The target is an MGMT family protein from Solirubrobacterales.

Target sequence: MAGSANDARIRAQVLDIVRRLQVGRLTTHQAIGDELDVPARYVAYILSREDDPAVPVHRVVREDGSVGGGRRAAALRGALQVEGVPLDDRGRVTDLATRFERPVLDAESRADPATPPERSPLPER

Starting minibinder: MRFYVFTARSPELTARAALLRDDDGDYALALAVHRTGDADGRDPEPIGYVLLVAPTLEDAEREAERALRRLARRYGGDDTTRVTWFAVEER

Every structure and outcome here is a model's prediction, untested by experiment.

## Candidate 1

Q: The starting design is the first template, the best binder so far. What do you predict for complex formation after p.Phe3Glu+p.Tyr49Leu+p.Leu51Lys?

A: It is predicted to be strongly disfavoured, with no reliable placement on the target. In the template, Phe3 rests on target Gln81, Leu51 on target Ala75, and Tyr49 hydrogen-bonds to target Arg59 and Glu83. Putting charges at two hydrophobic contacts may be costly, but no edit is isolated.

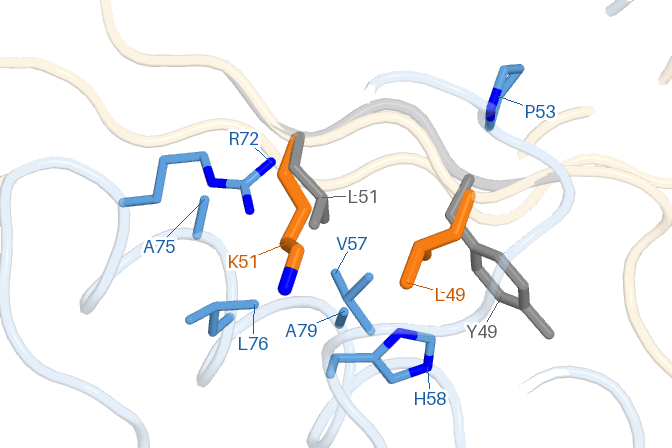
Edits p.Tyr49Leu+p.Leu51Lys overlaid on the template's pose near target Pro53, His58 and Ala75, with old side chains gray, new ones orange and target residues blue. Dashes in these pictures mark polar contacts in a single prediction; the discussion ignores those that don't recur across predictions.

## Candidate 2

Q: With p.Asp43Asn+p.Tyr49Val, would the binder lose grip?

A: No, its predicted grip tightens, and this becomes the template. Val49 gives up tyrosine's bonds to target Arg59 and Glu83 but keeps the backbone hydrogen bond to Pro53 and packing against His58. Valine suits strands, which may help. Asn43 now touches target Val23 and bonds to the Glu83 backbone, while binder Leu51 reaches target Arg72. Either edit could be responsible.

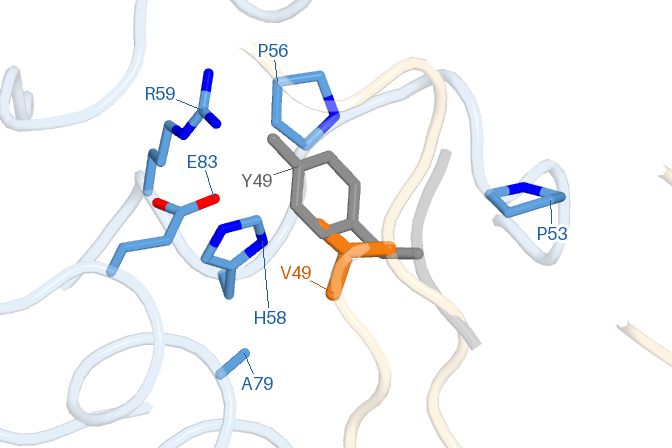
Edit p.Tyr49Val near target Pro53, His58, Arg59 and Glu83.

## Candidate 3

Q: Would you keep p.Asp23Glu+p.Ala32Ser+p.Gly48Ala or drop it?

A: Either way; predicted binding hardly shifts, so the template stays. Ala48's methyl group settles against target Pro53, which glycine only grazed, but binder Asn43 leaves target Val23. Binder position 23 still has no steady partner, and position 32 still only brushes target Val82.

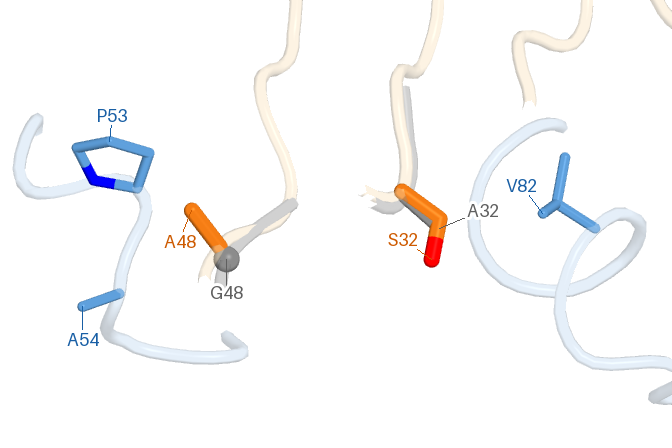
Edits p.Gly48Ala+p.Ala32Ser near target Pro53, Ala54 and Val82.

## Candidate 4

Q: How should p.Ala28Ile+p.Ala30Trp+p.Leu52Tyr affect complex formation?

A: It is predicted to be heavily disfavoured, and no convincing complex emerges. The template's Ala28 lies against target Ala74 and Ala75, and Ala30 against target Gly78 and Ala79. Such small residues let a sheet approach a helix closely, so added bulk probably holds them apart. Leu52, which skims target Ala75, grows too.

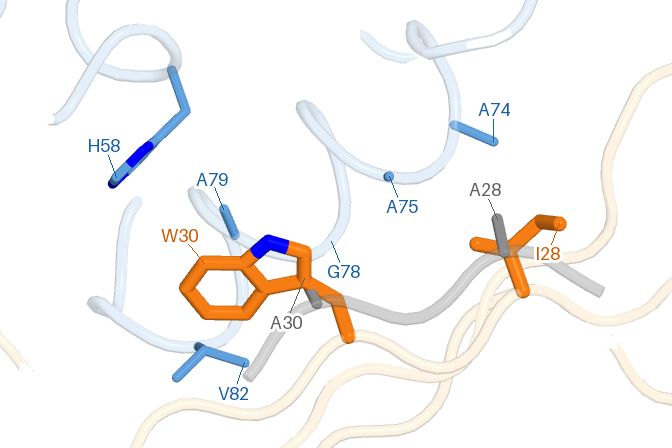
Edits p.Ala30Trp+p.Ala28Ile near target Ala74, Ala75, Gly78 and Ala79.

## Candidate 5

Q: Would p.Ala32Ser+p.Tyr75Phe loosen the binder's hold?

A: No, the modelled hold stays about the same, and the template stands. Ser32 grazes target Val82 as alanine did, and binder position 75 has no steady contact with either ring. Binder Asn43 again leaves target Val23, suggesting that contact matters little.

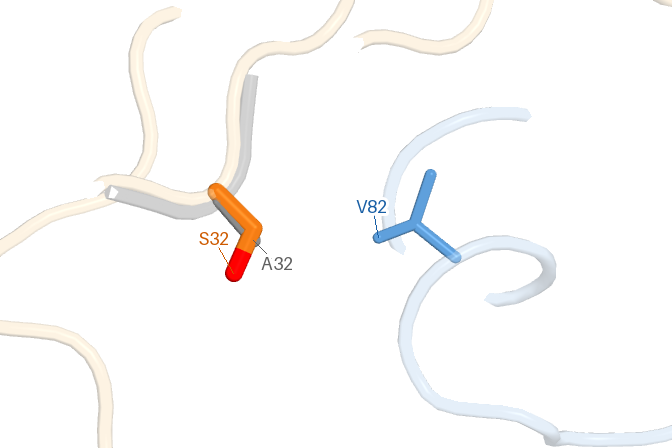
Edit p.Ala32Ser beside target Val82.

## Candidate 6

Q: Is p.Ser10Gly+p.Gly48Ala one to keep or drop?

A: Either would do; expected binding is similar, and neither edit is adopted. Ala48 again meets target Pro53, while Gly10 stays off the interface. Binder Arg74 gains a salt bridge to target Asp52, and Pro44 replaces Asn43 against target Val23, but binder Arg16 slips off target Val82. These changes may cancel.

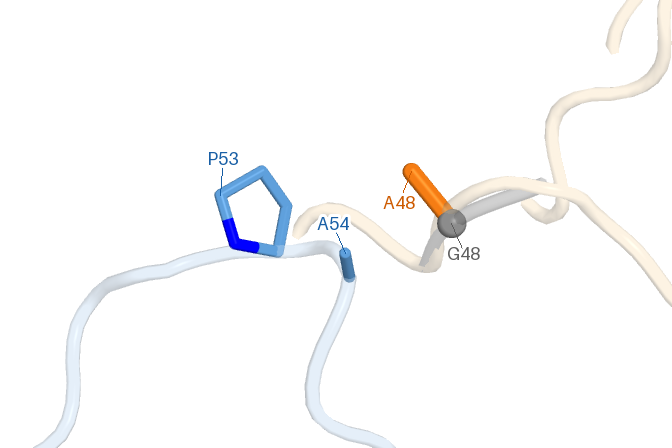
Edit p.Gly48Ala beside target Pro53 and Ala54.

## Candidate 7

Q: What is your forecast for complex formation with p.Gly37Asp+p.Arg74His+p.Ala87Leu?

A: It is predicted to be favoured, making this the template. None of these positions steadily touches the target, before or after. Binder Pro44 takes over from Asn43 at target Val23, but that also happened in candidate 6 without benefit. The contacts leave this gain unexplained.

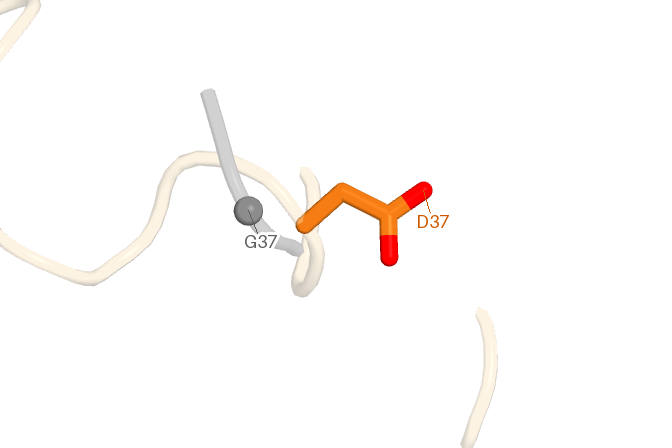
Edit p.Gly37Asp, with no target residue close enough to draw.

## Candidate 8

Q: If p.Leu20Tyr+p.Ala30His+p.Val53Gln were made, would the grip weaken?

A: Yes, the predicted grip weakens sharply, leaving no trustworthy arrangement. In the template, Leu20 brushes target Ala74 and Gly78, Ala30 fits against Gly78 and Ala79, and Val53 leans on Arg71 and Arg72. All three become larger and more polar. Histidine at 30 may crowd the target helix, as tryptophan might, though neither is tried alone.

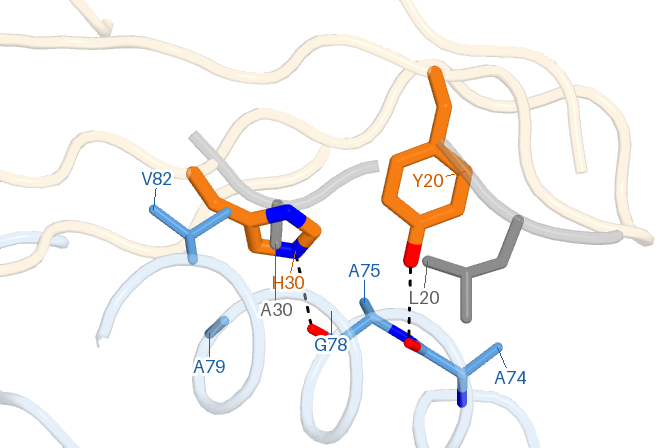
Edits p.Ala30His+p.Leu20Tyr near target Ala74, Gly78 and Ala79.

## Candidate 9

Q: Should p.Ala18Phe+p.Asp26Gln+p.Leu51Gln be kept or dropped?

A: Drop it; predicted binding suffers badly. Gln51 trades leucine's packing on target Arg72, Ala75 and Leu76 for contact with Ala79 and a hydrogen bond to His58, probably poor compensation for lost hydrophobic burial. Phe18 reaches beyond target Gly78 to Gln81 and Val82, while binder Phe3 loses Gln81, perhaps displaced. Gln26 merely grazes target Arg71.

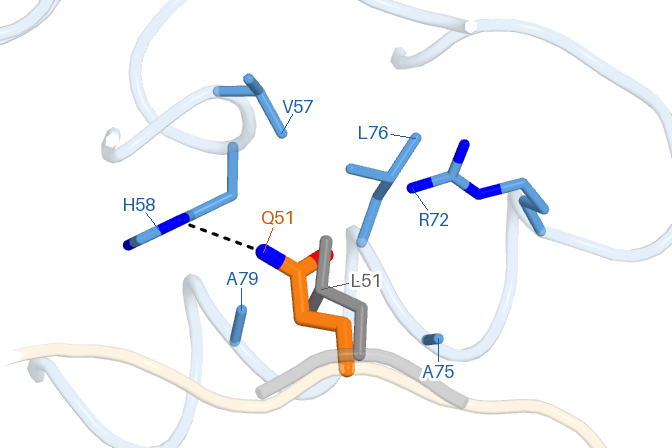
Edit p.Leu51Gln among target His58, Arg72, Ala75, Leu76 and Ala79.

## Candidate 10

Q: What would p.Phe3Lys+p.Leu29Gln+p.Pro44Glu do to complex formation?

A: It is predicted to be greatly disfavoured, with the binder's position left uncertain. The template's Phe3 covers target Gln81 and Pro44 meets target Val23; both become charged. Leu29 hardly touches target Ala75, so glutamine there might instead disturb the binder's own core. Any of these could contribute.

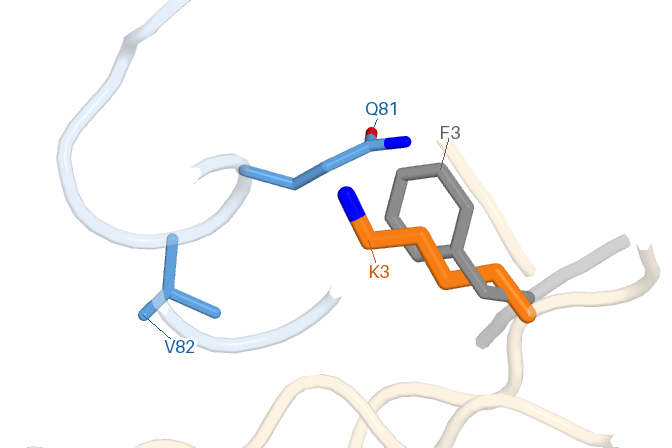
Edit p.Phe3Lys overlaid on the template's pose near target Gln81 and Val82.

## Candidate 11

Q: Would p.Asp22Asn+p.Glu45Asp+p.Gly48Glu cost the binder its grip?

A: Yes, its computed grip loosens drastically, and no dependable complex forms. The template's Glu45 touches target Gln22, hydrogen-bonds to the Val23 backbone and forms a salt bridge with Arg59. Aspartate keeps the charge but may fall short. Glu48 could also crowd target Pro53 and Ala54, while binder Asp22 only skimmed target Arg71 and Ala74.

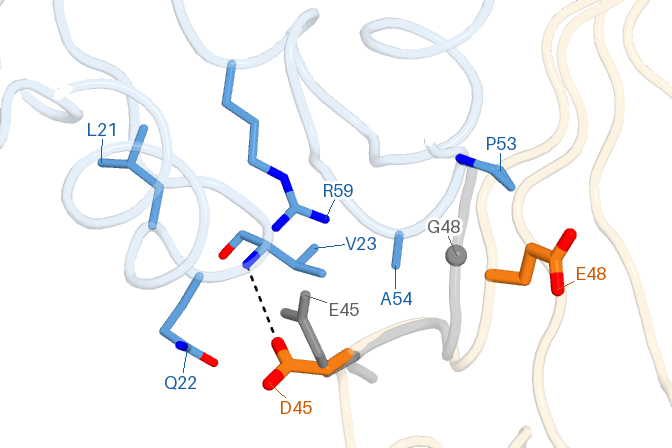
Edits p.Glu45Asp+p.Gly48Glu near target Gln22, Val23, Pro53 and Arg59.

## Candidate 12

Q: Would you keep or drop p.Val5Glu+p.Gly48Ala+p.Glu89Gly?

A: Keep it; predicted binding improves, and it becomes the template. Ala48 meets target Pro53, while binder Leu71 leaves it. Positions 5 and 89 make no steady contact, yet binder Met1 now lies against target Arg77 and Gly91 and hydrogen-bonds through its backbone to Gln81. Since Ala48 brought no clear gain earlier, the other edits may help indirectly by repositioning this terminus.

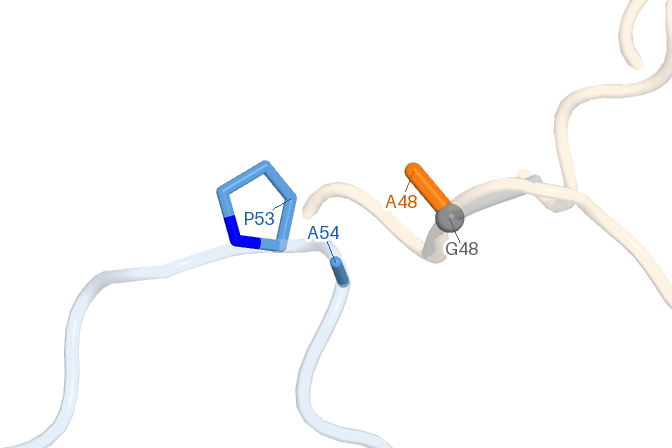
Edit p.Gly48Ala near target Pro53 and Ala54.

## Candidate 13

Q: How do you expect p.Leu29Val+p.Ala48Gly to affect complex formation?

A: It is predicted to be essentially unaffected, so the template remains. Gly48 returns to grazing target Pro53 and Ala54, Val29 skims target Ala75 as leucine did, and binder Leu20 gains contact with target Gly78. Position 48 apparently accepts either small residue.

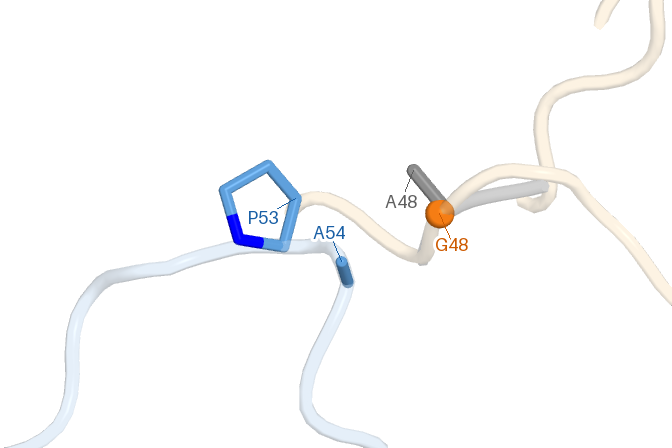
Edit p.Ala48Gly beside target Pro53 and Ala54.

## Candidate 14

Q: With p.Ala32Ser+p.Val49Pro+p.Leu51Phe, would the binder's hold slacken?

A: Yes, severely in the prediction, which finds no credible docking. Proline lacks an amide hydrogen and distorts strands, so it may break Val49's backbone pairing with target Pro53. Phenylalanine may overfill Leu51's space among target Arg72, Ala75 and Leu76. Ser32, tolerated earlier beside target Val82, is the least likely cause.

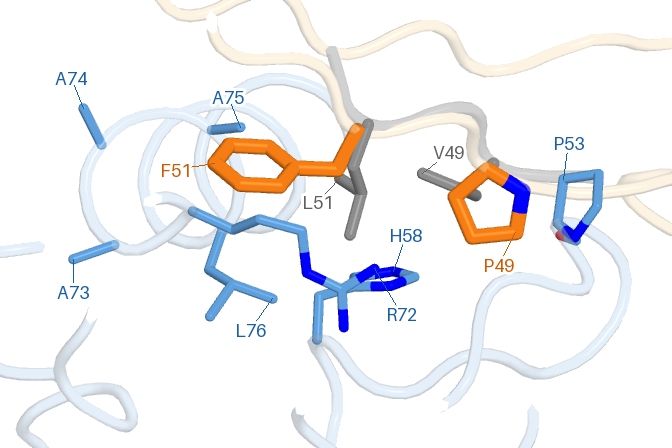
Edits p.Leu51Phe+p.Val49Pro overlaid on the template's pose near target Pro53, His58, Arg72 and Leu76.

## Candidate 15

Q: Keep or drop p.Ala18Val+p.Ile47Leu?

A: Drop it; expected binding suffers. Val18 retains target Gly78 and adds Val82, which binder Ala32 now also meets. However, binder Met1 loses its bond to target Gln81 and its contact with Gly91. Leu47 grazes target Ala54 just as isoleucine did, so extra bulk at 18 seems the likelier cause.

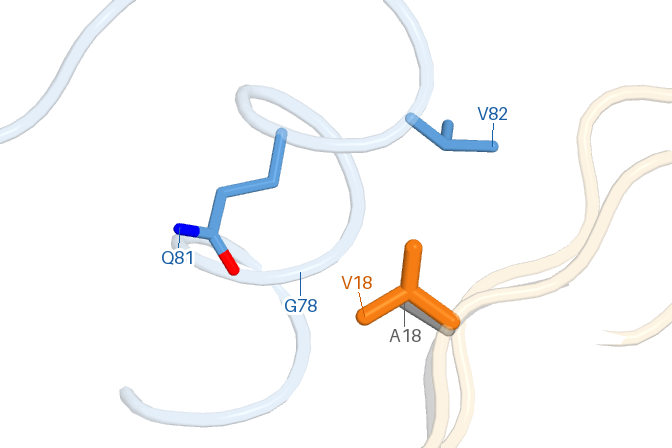
Edit p.Ala18Val near target Gly78, Gln81 and Val82.

## Candidate 16

Q: What do you predict for complex formation with p.Ala17Tyr+p.Ala18Ser+p.Leu52Phe?

A: It is predicted to be strongly disfavoured. Ser18 swaps alanine's packing on target Gly78 for a hydrogen bond to its backbone, and binder Met1 again loses the Gln81 bond and Gly91 contact. Tyr17 and Phe52 only brush target Val82 and Ala75, like their predecessors. Polarity at 18 or ring bulk within the binder could be responsible.

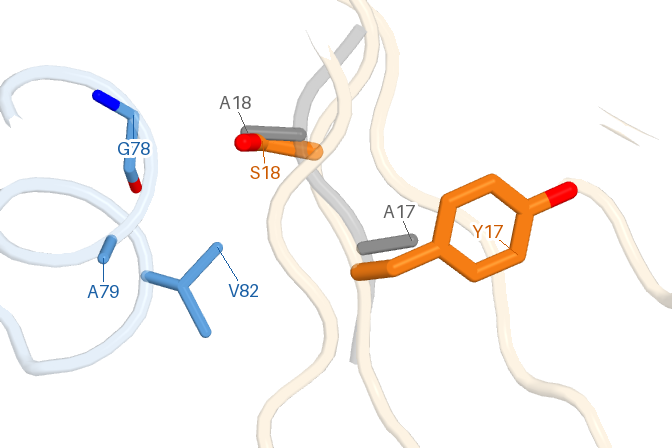
Edits p.Ala18Ser+p.Ala17Tyr near target Gly78, Ala79 and Val82.

## What the predictions favour

Candidate 12 is the best overall, with a confidently modelled interface and far better predicted binding than the start. It carries p.Val5Glu+p.Gly37Asp+p.Asp43Asn+p.Gly48Ala+p.Tyr49Val+p.Arg74His+p.Ala87Leu+p.Glu89Gly.

Final sequence: MRFYEFTARSPELTARAALLRDDDGDYALALAVHRTDDADGRNPEPIAVVLLVAPTLEDAEREAERALRRLARHYGGDDTTRVTWFLVGER

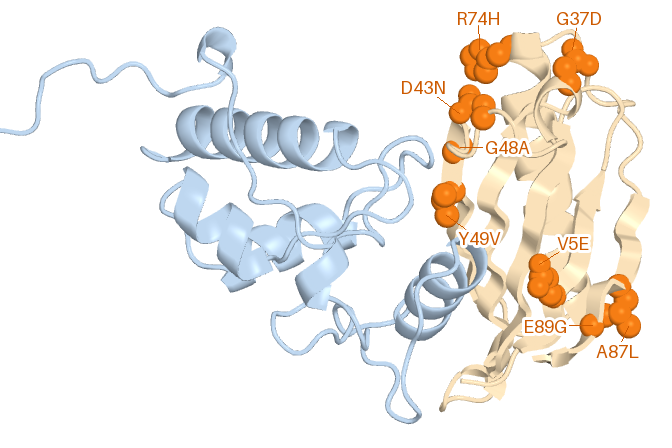
The final complex, with the target pale blue, the binder pale orange and side chains differing from the start as orange spheres.

Because edits come in groups, preferences at single positions are inferences. The predictions favour a flat sheet against the target helix, with alanines at binder positions 18, 28 and 30 facing target Ala74, Ala75, Gly78 and Ala79. Hydrophobic side chains flank them: Leu51 against target Arg72, Ala75 and Leu76, Val53 against Arg71, and Phe3 and Met1 near Gln81.

At the sheet's edge, they favour Val49 pairing its backbone with target Pro53, glycine or alanine at 48, and the reach of Glu45 to target Arg59 and Val23.

They argue against enlarging the three alanines, putting charged or polar groups at 3 or 51, a ring at 51, proline at 49, and shortening Glu45. Extra contacts alone do not ensure better predicted binding; a close, uncrowded fit appears to matter more.